# Antibody mutations at the interface with a Neisseria isomerase

The target is 5-carboxymethyl-2-hydroxymuconate isomerase from Neisseria.

Target sequence: MPHLTVEYGGVEMPQEALPELHQTLLNSGLFEEYDLKIRLCRYEQADYLVGGSKQAFAHLTLRLLEGRSESAQAELSRALAETVQKLTAQAPSIQISVDLCDMVRATYTKTHR

Starting Fv, with VH and VL each numbered sequentially: VH: EVKLLESGPGLVQPSQTLSLTCTVSGFSLTGSIVSWVRQPPGKGLEWIAAILLLGGTRYNSALKSRLSINRDTSKSQVFLKMNSLQTEDTAIYFCTRFDTRTYSSYWGPGTMVTVSS VL: DIQMTQSPPSLSASLGDKVTITCQASQDVYKFLAWYQQKPGKAPRQLIRYTSTLNLGTPSRFSGSGSGRDFSFSISNVASEDIASYYCLQYYRPQTFGAGTKLEIK

Modelled complex:
Amino acid sequence: MPHLTVEYGGVEMPQEALPELHQTLLNSGLFEEYDLKIRLCRYEQADYLVGGSKQAFAHLTLRLLEGRSESAQAELSRALAETVQKLTAQAPSIQISVDLCDMVRATYTKTHR
Amino acid sequence: EVKLLESGPGLVQPSQTLSLTCTVSGFSLTGSIVSWVRQPPGKGLEWIAAILLLGGTRYNSALKSRLSINRDTSKSQVFLKMNSLQTEDTAIYFCTRFDTRTYSSYWGPGTMVTVSS
Amino acid sequence: DIQMTQSPPSLSASLGDKVTITCQASQDVYKFLAWYQQKPGKAPRQLIRYTSTLNLGTPSRFSGSGSGRDFSFSISNVASEDIASYYCLQYYRPQTFGAGTKLEIK
């Protein structure tokens, strides 16, 4: 069940960032909406470096259950990057990266009340 | 240029299975959402099914038990099946493409399906 | 499924009028709402996407606004070519059309 974490600094995220990222994941067709979990984690200027300086960045980590093809993951990675490019269009210089990480089914546990 | 074209049987009898094909050009199915929307004569639009970017499917909950949507990306075709047809399923059936980057939609001209004894 | 309540079901307007159509969603759809025009015997045409973004070729007298659950569509300076049915569509999940509004010129 997918967990998307967006770590970023040196740029503002618009108020539509979360629903846009939600739509990117939902429109992939790989996930049920109930299972999507998305978080934005902003770093203050004092708390990050990029290339030794304060260049803007956004790094997305999507953790998802194993079993998807490499081509499907590459397509989803590209779609997520495109969404963040749109959300951060006001930044003149930004490094954007996306990493998809398989979670092992045997050790993944989800409960809810 | 984005184009979609529906094809189907025209006339079918109640209880039979509807099979529709949408043939597309000007875009890749792998990166697009394609939906089926129907419109009974004189009535409004009803979204019925979609196939999503990476092949996942979504269905209108009221119709889900009778529907199946599939695609063949190499032939640029999307297929809709609807089981157990009734006269209320008489409608123009459209396929549509939704661009998830721009939110633009494109429509085929539609194909009429009449369910009648 | 998300319900869309569109009002009014029909409108009668004079040339040059401003008309407004509303849609209310049963759940938050953020800004994932589009407006469509359908003339008799034709496929629907998207006029507005993402609540307020005019499609290429949509005259500037068309406008859309709103967010969340409440949305409006307006035609200023209504012209004879605006005779059509109009539909809202939420596409947040998965998709739901409003019931439509028929616009006539009196």

All structures and effects on binding are computed predictions, best read as informed guesses, and none has been measured.

## CDR-H2 and its partner loops

If VH Leu53→Ser, VH Arg58→Lys and VL Tyr92→Phe are introduced, binding is predicted to improve. In CDR-H2, Ser53 keeps the main-chain hydrogen bond to target Asn27 and trades leucine's packing for a side-chain bond to that residue's backbone. Lys58 gives up arginine's bond to the target Phe31 backbone. In CDR-L3, Phe92 loses the hydrogen bond to target His22 but still rests against His22 and Gln23. The contributions cannot be separated, and all three mutations enter the incumbent, the best design so far.

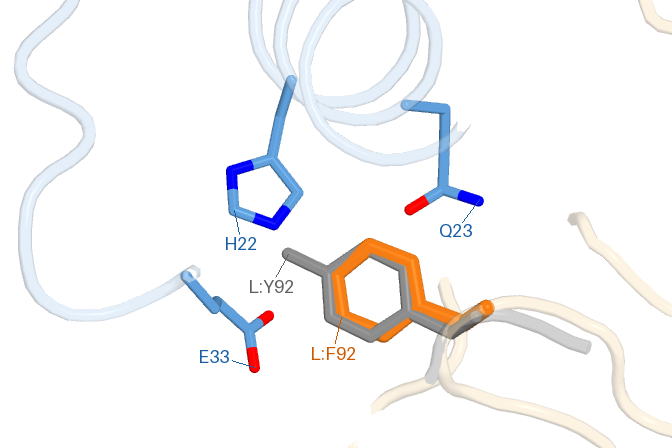
VL Tyr92→Phe beside target His22, Gln23 and Glu33, with the old side chain gray, the new one orange and target residues blue. The close-ups each come from a single predicted structure, whose polar contacts are dashed; only those that persist from model to model count as bonds in the text.

With VH Lys58→Glu and VH Tyr103→Phe, the modelled binder holds the target far less firmly and sits on it differently. Glu58 bonds to target Ser69 and Ser71, while Phe103 in CDR-H3 lies against target Glu32. Removing the hydroxyl that bonded to target Glu20, or placing an acid where Lys58 grazed Glu32, could each disfavor the original arrangement.

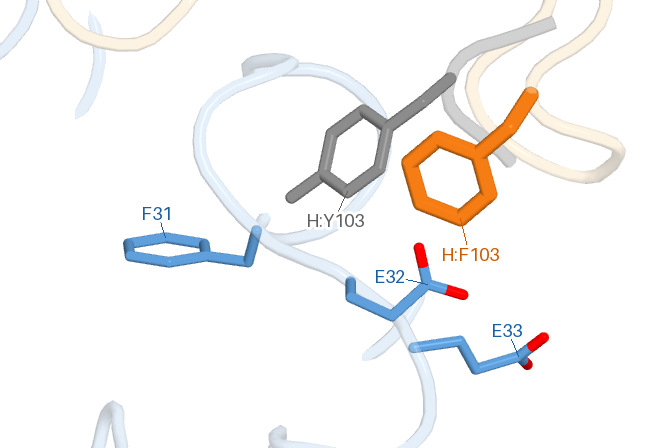
VH Tyr103→Phe near target Phe31, Glu32 and Glu33, with the old binder overlaid on the new binding arrangement.

Carrying VH Ser53→Asp and VH Thr100→Ile, the mutant is predicted to be a much weaker binder than the incumbent. Asp53 keeps the main-chain bond to target Asn27 but loses serine's additional bond and brings a negative charge near target Glu75, a likely source of repulsion. In CDR-H3, Ile100 fails to maintain threonine's packing against Asn27.

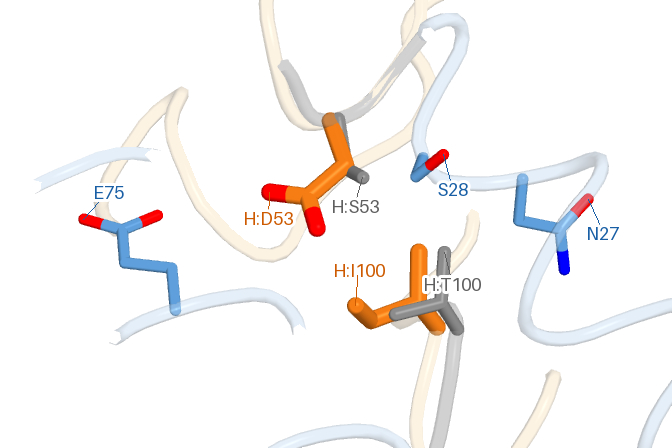
VH Ser53→Asp and Thr100→Ile with target Asn27, Ser28 and Glu75.

The VH Leu52→Gln, VH Gly56→Leu mutant is expected to bind much less tightly than the incumbent. Both new CDR-H2 side chains touch target Gly29, and Gln52 adds a hydrogen bond to the target Leu26 backbone. However, VH Ser53 and Leu54 lose their main-chain bonds to target Asn27 and Ser28, and Leu54 leaves target Glu75. The new contacts apparently come at the cost of the loop's close backbone fit.

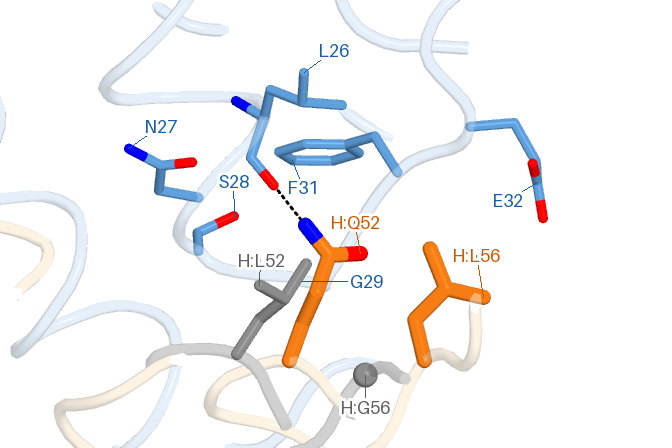
VH Leu52→Gln and Gly56→Leu with target Leu26 through Gly29, Phe31 and Glu32.

## The VL loops and the approach to target Glu20

In the prediction, VL Phe92→His and VL Arg93→Asn leave the binder attached far more loosely. No reliable complex emerges, so the new contacts are unknown. The mutations replace the phenyl ring against target His22 and Gln23 with a more polar one and remove the charge that paired with target Glu33. Either change could undermine CDR-L3.

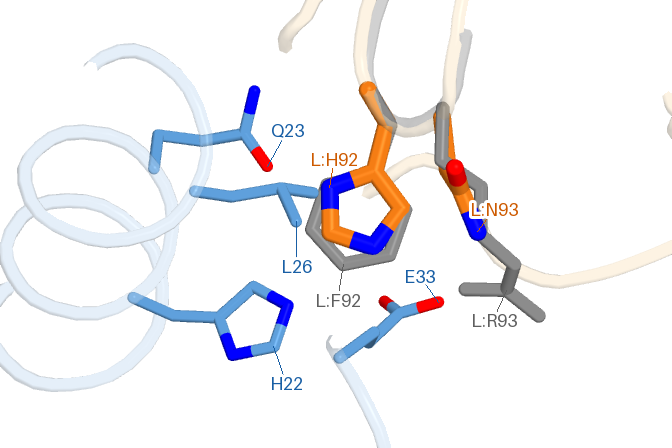
VL Phe92→His and Arg93→Asn, overlaid on the earlier complex, with target His22, Gln23, Leu26 and Glu33.

The sequence containing VH Ser53→Leu and VL Phe92→Tyr is predicted to bind more loosely. Both mutations restore starting residues. Leu53 again packs against target Asn27 and Ser28 in place of serine's extra hydrogen bond, but Tyr92 does not recover its bond to target His22, and VL Tyr91 loses its backbone bond to target Gln23. Since VH Lys58 stays in place, the comparison supports Ser53 and Phe92 as a pair without distinguishing between them.

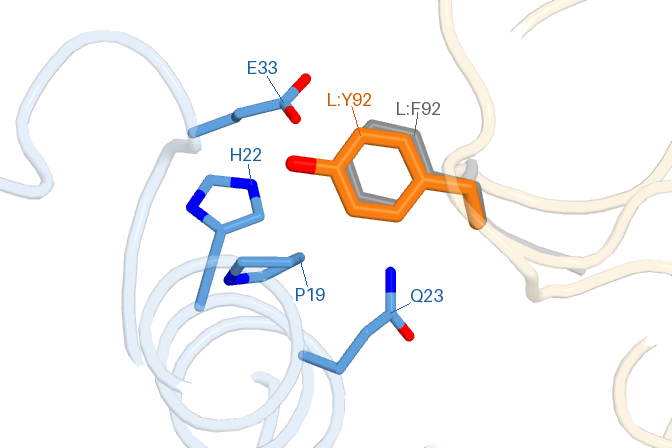
VL Phe92→Tyr with target Pro19, His22, Gln23 and Glu33.

If VH Tyr103→Lys and VL Tyr91→Gly are introduced, predicted binding stays about the same. Lys103 replaces the hydrogen bond to target Glu20 with a salt bridge, so a long, positive side chain appears able to stand in for tyrosine. Gly91 in CDR-L3 preserves the bond to target Gln23, which needs only the backbone. Neither mutation is carried forward.

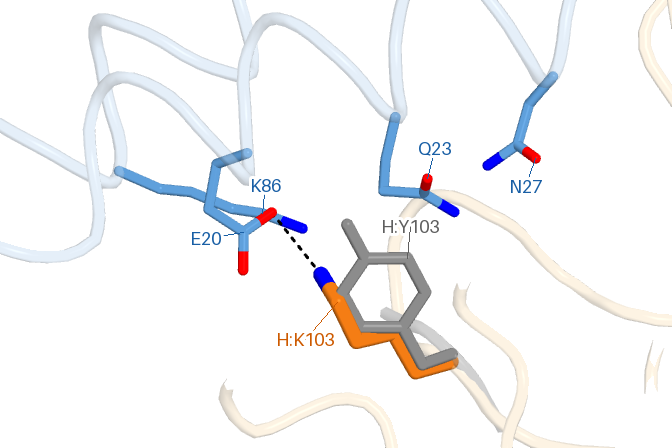
VH Tyr103→Lys with target Glu20, Gln23, Asn27 and Lys86.

With VL Tyr50→Asn, VL Phe92→Ser and VL Arg93→Asn, the binder is expected to hold the target far less firmly. Its placement is too uncertain to assign contacts. In the incumbent, Tyr50 of CDR-L2 both packs against and bonds to target Glu20, Phe92 covers target His22 and Gln23, and Arg93 pairs with target Glu33. Short polar replacements plausibly lack the reach and surface for these roles.

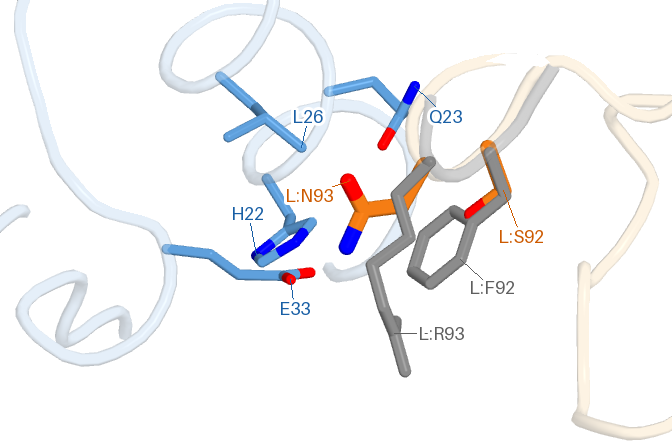
VL Phe92→Ser and Arg93→Asn, superposed on the earlier complex, with target His22, Gln23, Leu26 and Glu33.

Carrying VH Tyr103→Met and VL Phe32→Leu, the mutant is probably a much weaker binder, and the model finds no dependable placement for it. Methionine has no good hydrogen-bond donor to offer target Glu20. In CDR-L1, leucine may be a poor substitute for the flat ring that spans target Pro19, Glu20 and Gln23.

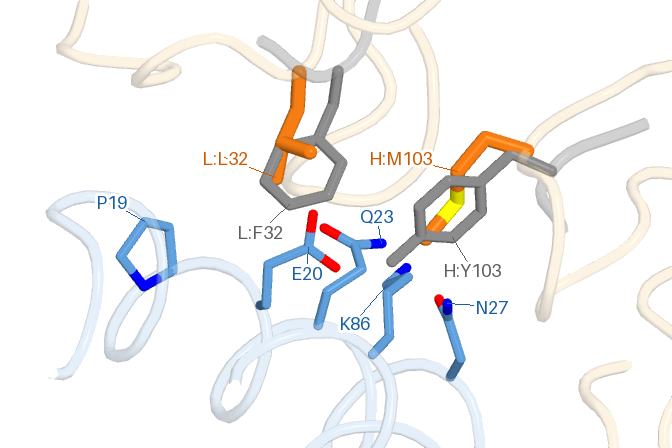
VL Phe32→Leu and VH Tyr103→Met with target Pro19, Glu20, Gln23, Asn27 and Lys86.

## CDR-H3, CDR-L3 and neighboring loops

The VH Phe98→Gln, VH Arg101→Ile mutant is predicted to bind more tightly than the incumbent. Ile101 in CDR-H3 gives up a salt bridge to target Glu82 but still packs against it, and makes a backbone hydrogen bond to target Lys86. VH Thr100 draws back from target Asn27. A compact hydrophobic residue may suit this helical surface, although position 98, with no stable target contact before or after, could contribute indirectly. Both mutations are retained.

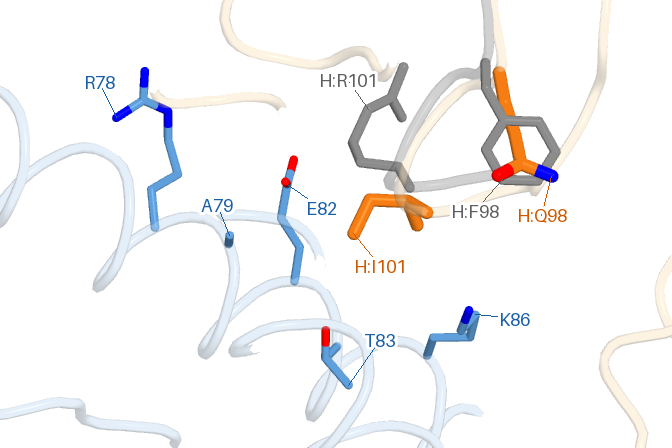
VH Arg101→Ile and Phe98→Gln with target Arg78, Ala79, Glu82, Thr83 and Lys86.

Together, VH Gly55→Pro and VL Phe92→His probably leave the binder gripping far less tightly. The complex is poorly defined. Gly55 only brushes target Ser28, but proline could distort CDR-H2 beside its main-chain bonds. Histidine again replaces the phenyl ring on target His22 and Gln23, and again its effect is not isolated.

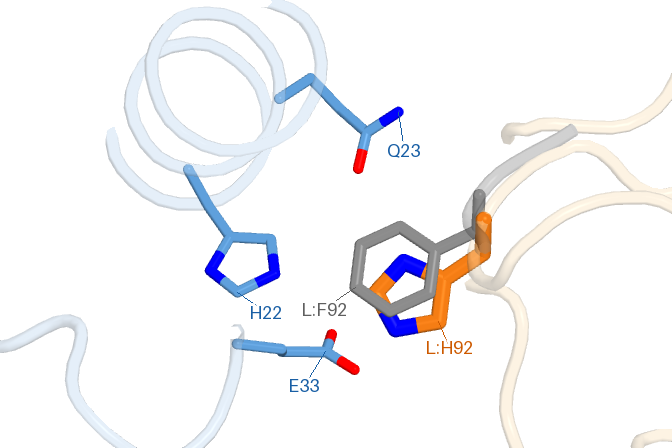
VL Phe92→His, overlaid on the earlier complex, with target His22, Gln23 and Glu33.

The sequence containing VH Thr100→Ala, VL Tyr50→Gln and VL Arg93→Leu binds more loosely in the prediction. Gln50 still bonds to target Glu20 but lacks the ring's packing, and Leu93 forfeits the salt bridge to target Glu33. Ala100 gains a backbone bond to target Asn27, while VH Tyr103 turns from Glu20 to Asn27 and VL Tyr91 releases target Gln23. The gains around Asn27 seem not to offset the losses at the two glutamates.

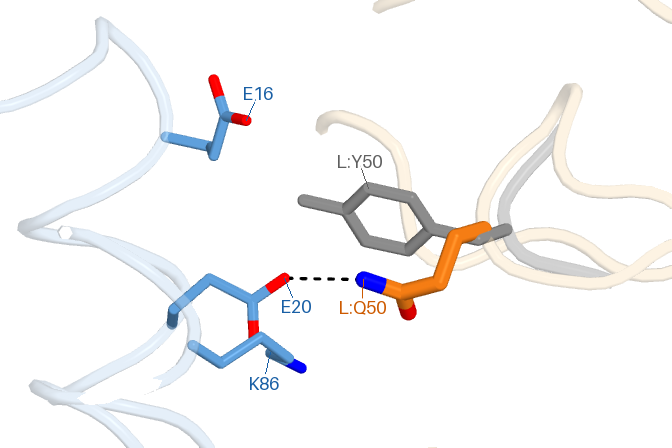
VL Tyr50→Gln with target Glu16, Glu20 and Lys86.

If VH Leu52→Pro and VL Phe92→Leu are introduced, binding is expected to weaken sharply. No trustworthy arrangement is obtained. Leu52 lies against target Asn27 and Gly29 in the incumbent, and proline would shorten that side chain while constraining CDR-H2. Leu92 remains hydrophobic but offers no aromatic face to target His22 and Gln23.

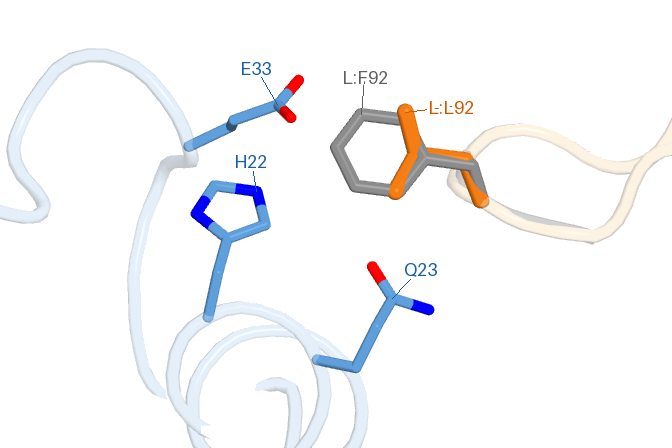
VL Phe92→Leu, superposed on the earlier complex, with target His22, Gln23 and Glu33.

## Contacts around target Asn27 and the flanking helices

With VH Ile33→Val and VH Thr100→Val, the modelled binder holds the target more firmly. Val33 in CDR-H1 packs against target Asn27 as isoleucine did, and Val100 only skims it, like threonine. VH Ile101 gains packing against target Ala79, perhaps through a small adjustment of CDR-H3, but the contacts otherwise do little to explain the improvement. Both valines join the incumbent.

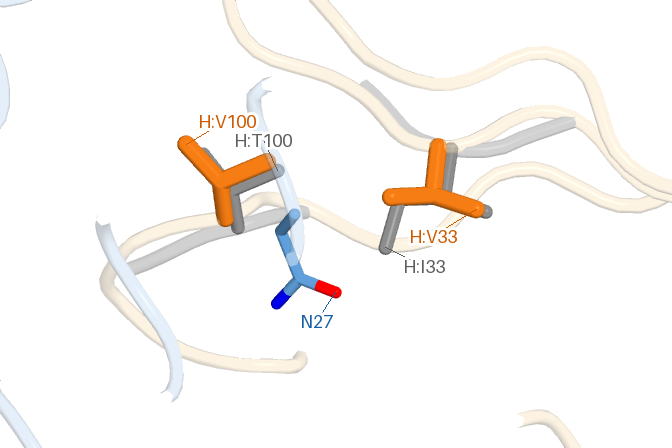
VH Ile33→Val and Thr100→Val with target Asn27.

Carrying VH Val33→Thr and VH Ser53→Asn, the mutant is predicted to be a far weaker binder. Thr33 resembles valine in shape but is polar, and it retains only a marginal contact with target Asn27. Asn53 keeps the main-chain bond, while its side chain bonds to the backbone of target Ser28 instead of Asn27. These modest shifts only partly account for so large a loss.

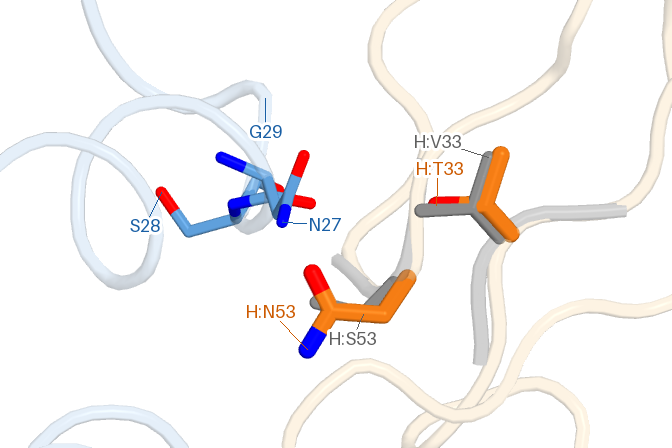
VH Ser53→Asn and Val33→Thr with target Asn27, Ser28 and Gly29.

The VH Thr30→Val, VH Gly55→Ile, VL Phe32→Tyr mutant is expected to bind far less tightly than the incumbent, and its position on the target is unresolved. Val30 removes a CDR-H1 hydroxyl beside target Glu75, Ile55 adds bulk near target Ser28, and Tyr32 adds a hydroxyl to the ring over target Pro19, Glu20 and Gln23. Crowding or loop strain is plausible, but no single cause can be assigned.

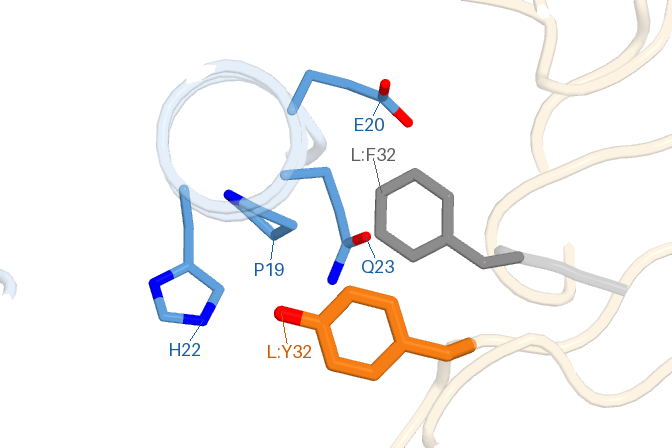
VL Phe32→Tyr with target Pro19, Glu20, His22 and Gln23.

Probably, VH Ser53→Val and VH Ile101→Arg leave the binder much more weakly attached. No credible complex is predicted. Val53 cannot make serine's side-chain bond to target Asn27, and arginine replaces the isoleucine seated on target Ala79, Glu82 and Lys86. Earlier incumbents accommodated Arg101, which casts suspicion on the branched Val53, although the surrounding sequence has since changed.

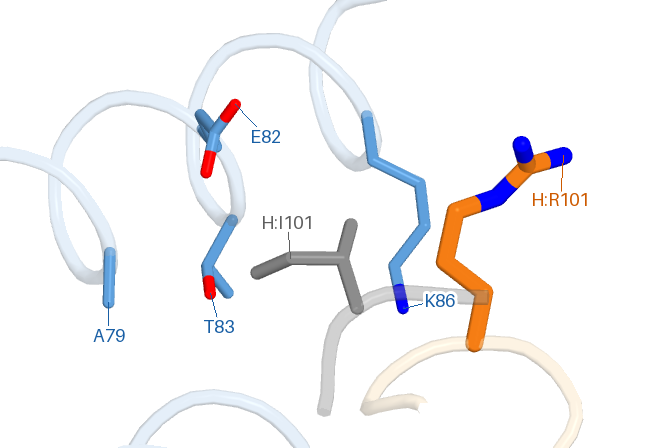
VH Ile101→Arg, overlaid on the earlier complex, with target Ala79, Glu82, Thr83 and Lys86.

The sequence containing VH Tyr103→Thr and VL Arg93→Phe is predicted to bind far more loosely. Thr103 has a hydroxyl but appears too short to reach target Glu20. Phe93 packs against target Leu26 and Glu33 without arginine's salt bridge, and VH Ile101 loses its packing on target Lys86. A new salt bridge between VH Lys58 and target Glu32 does not appear to compensate.

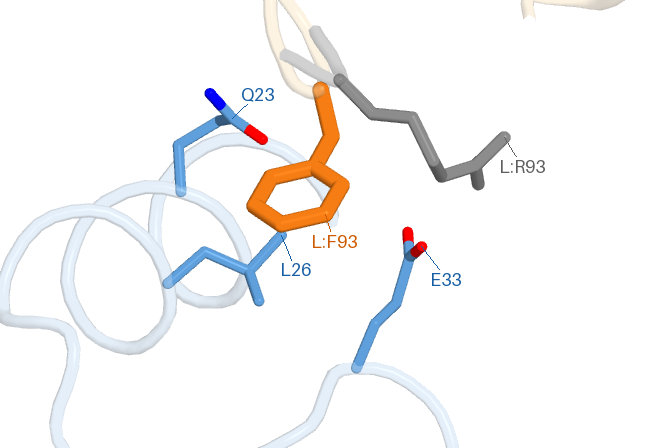
VL Arg93→Phe with target Gln23, Leu26 and Glu33.

## The interface as a whole

The best design overall is the incumbent established by VH Ile33→Val and Thr100→Val. It also carries VH Leu53→Ser, Arg58→Lys, Phe98→Gln and Arg101→Ile, together with VL Tyr92→Phe. Its interface is modelled with confidence, and it is predicted to bind far better than the starting antibody.

Final sequence: VH: EVKLLESGPGLVQPSQTLSLTCTVSGFSLTGSVVSWVRQPPGKGLEWIAAILSLGGTKYNSALKSRLSINRDTSKSQVFLKMNSLQTEDTAIYFCTRQDVITYSSYWGPGTMVTVSS VL: DIQMTQSPPSLSASLGDKVTITCQASQDVYKFLAWYQQKPGKAPRQLIRYTSTLNLGTPSRFSGSGSGRDFSFSISNVASEDIASYYCLQYFRPQTFGAGTKLEIK

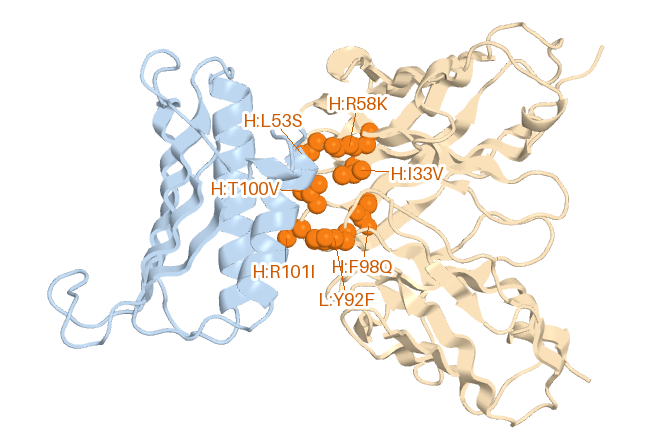
The whole final complex, with the target pale blue, the binder pale orange and side chains that differ from the start as orange spheres.

Because every mutant combines mutations, preferences at individual positions remain inferences. Around target Asn27 to Gly29, the predictions favor a CDR-H2 that keeps its main-chain hydrogen bonds, with leucines at VH 52 and 54, a small hydroxyl side chain at VH 53, and glycines at VH 55 and 56. Valines suit VH 33 and 100 beside Asn27, and a compact hydrophobic residue suits VH 101 against target Ala79, Glu82 and Lys86.

Along target Pro19 to Gln23, the predictions favor aromatic packing from VL Tyr30, Phe32, Tyr50 and Phe92, whereas VL 91 seems to need only its backbone. The target's glutamates call for donors or positive charges with sufficient reach: VL Lys31 for Glu16, VL Tyr50 and either tyrosine or lysine at VH 103 for Glu20, and VL Arg93 for Glu33.

The predictions argue against acidic residues at VH 53 or 58, proline in CDR-H2, bulky replacements for its glycines, loss of the VL aromatic rings at 32, 50 and 92, and side chains at VH 103 or VL 93 that can no longer bond to their glutamate partners.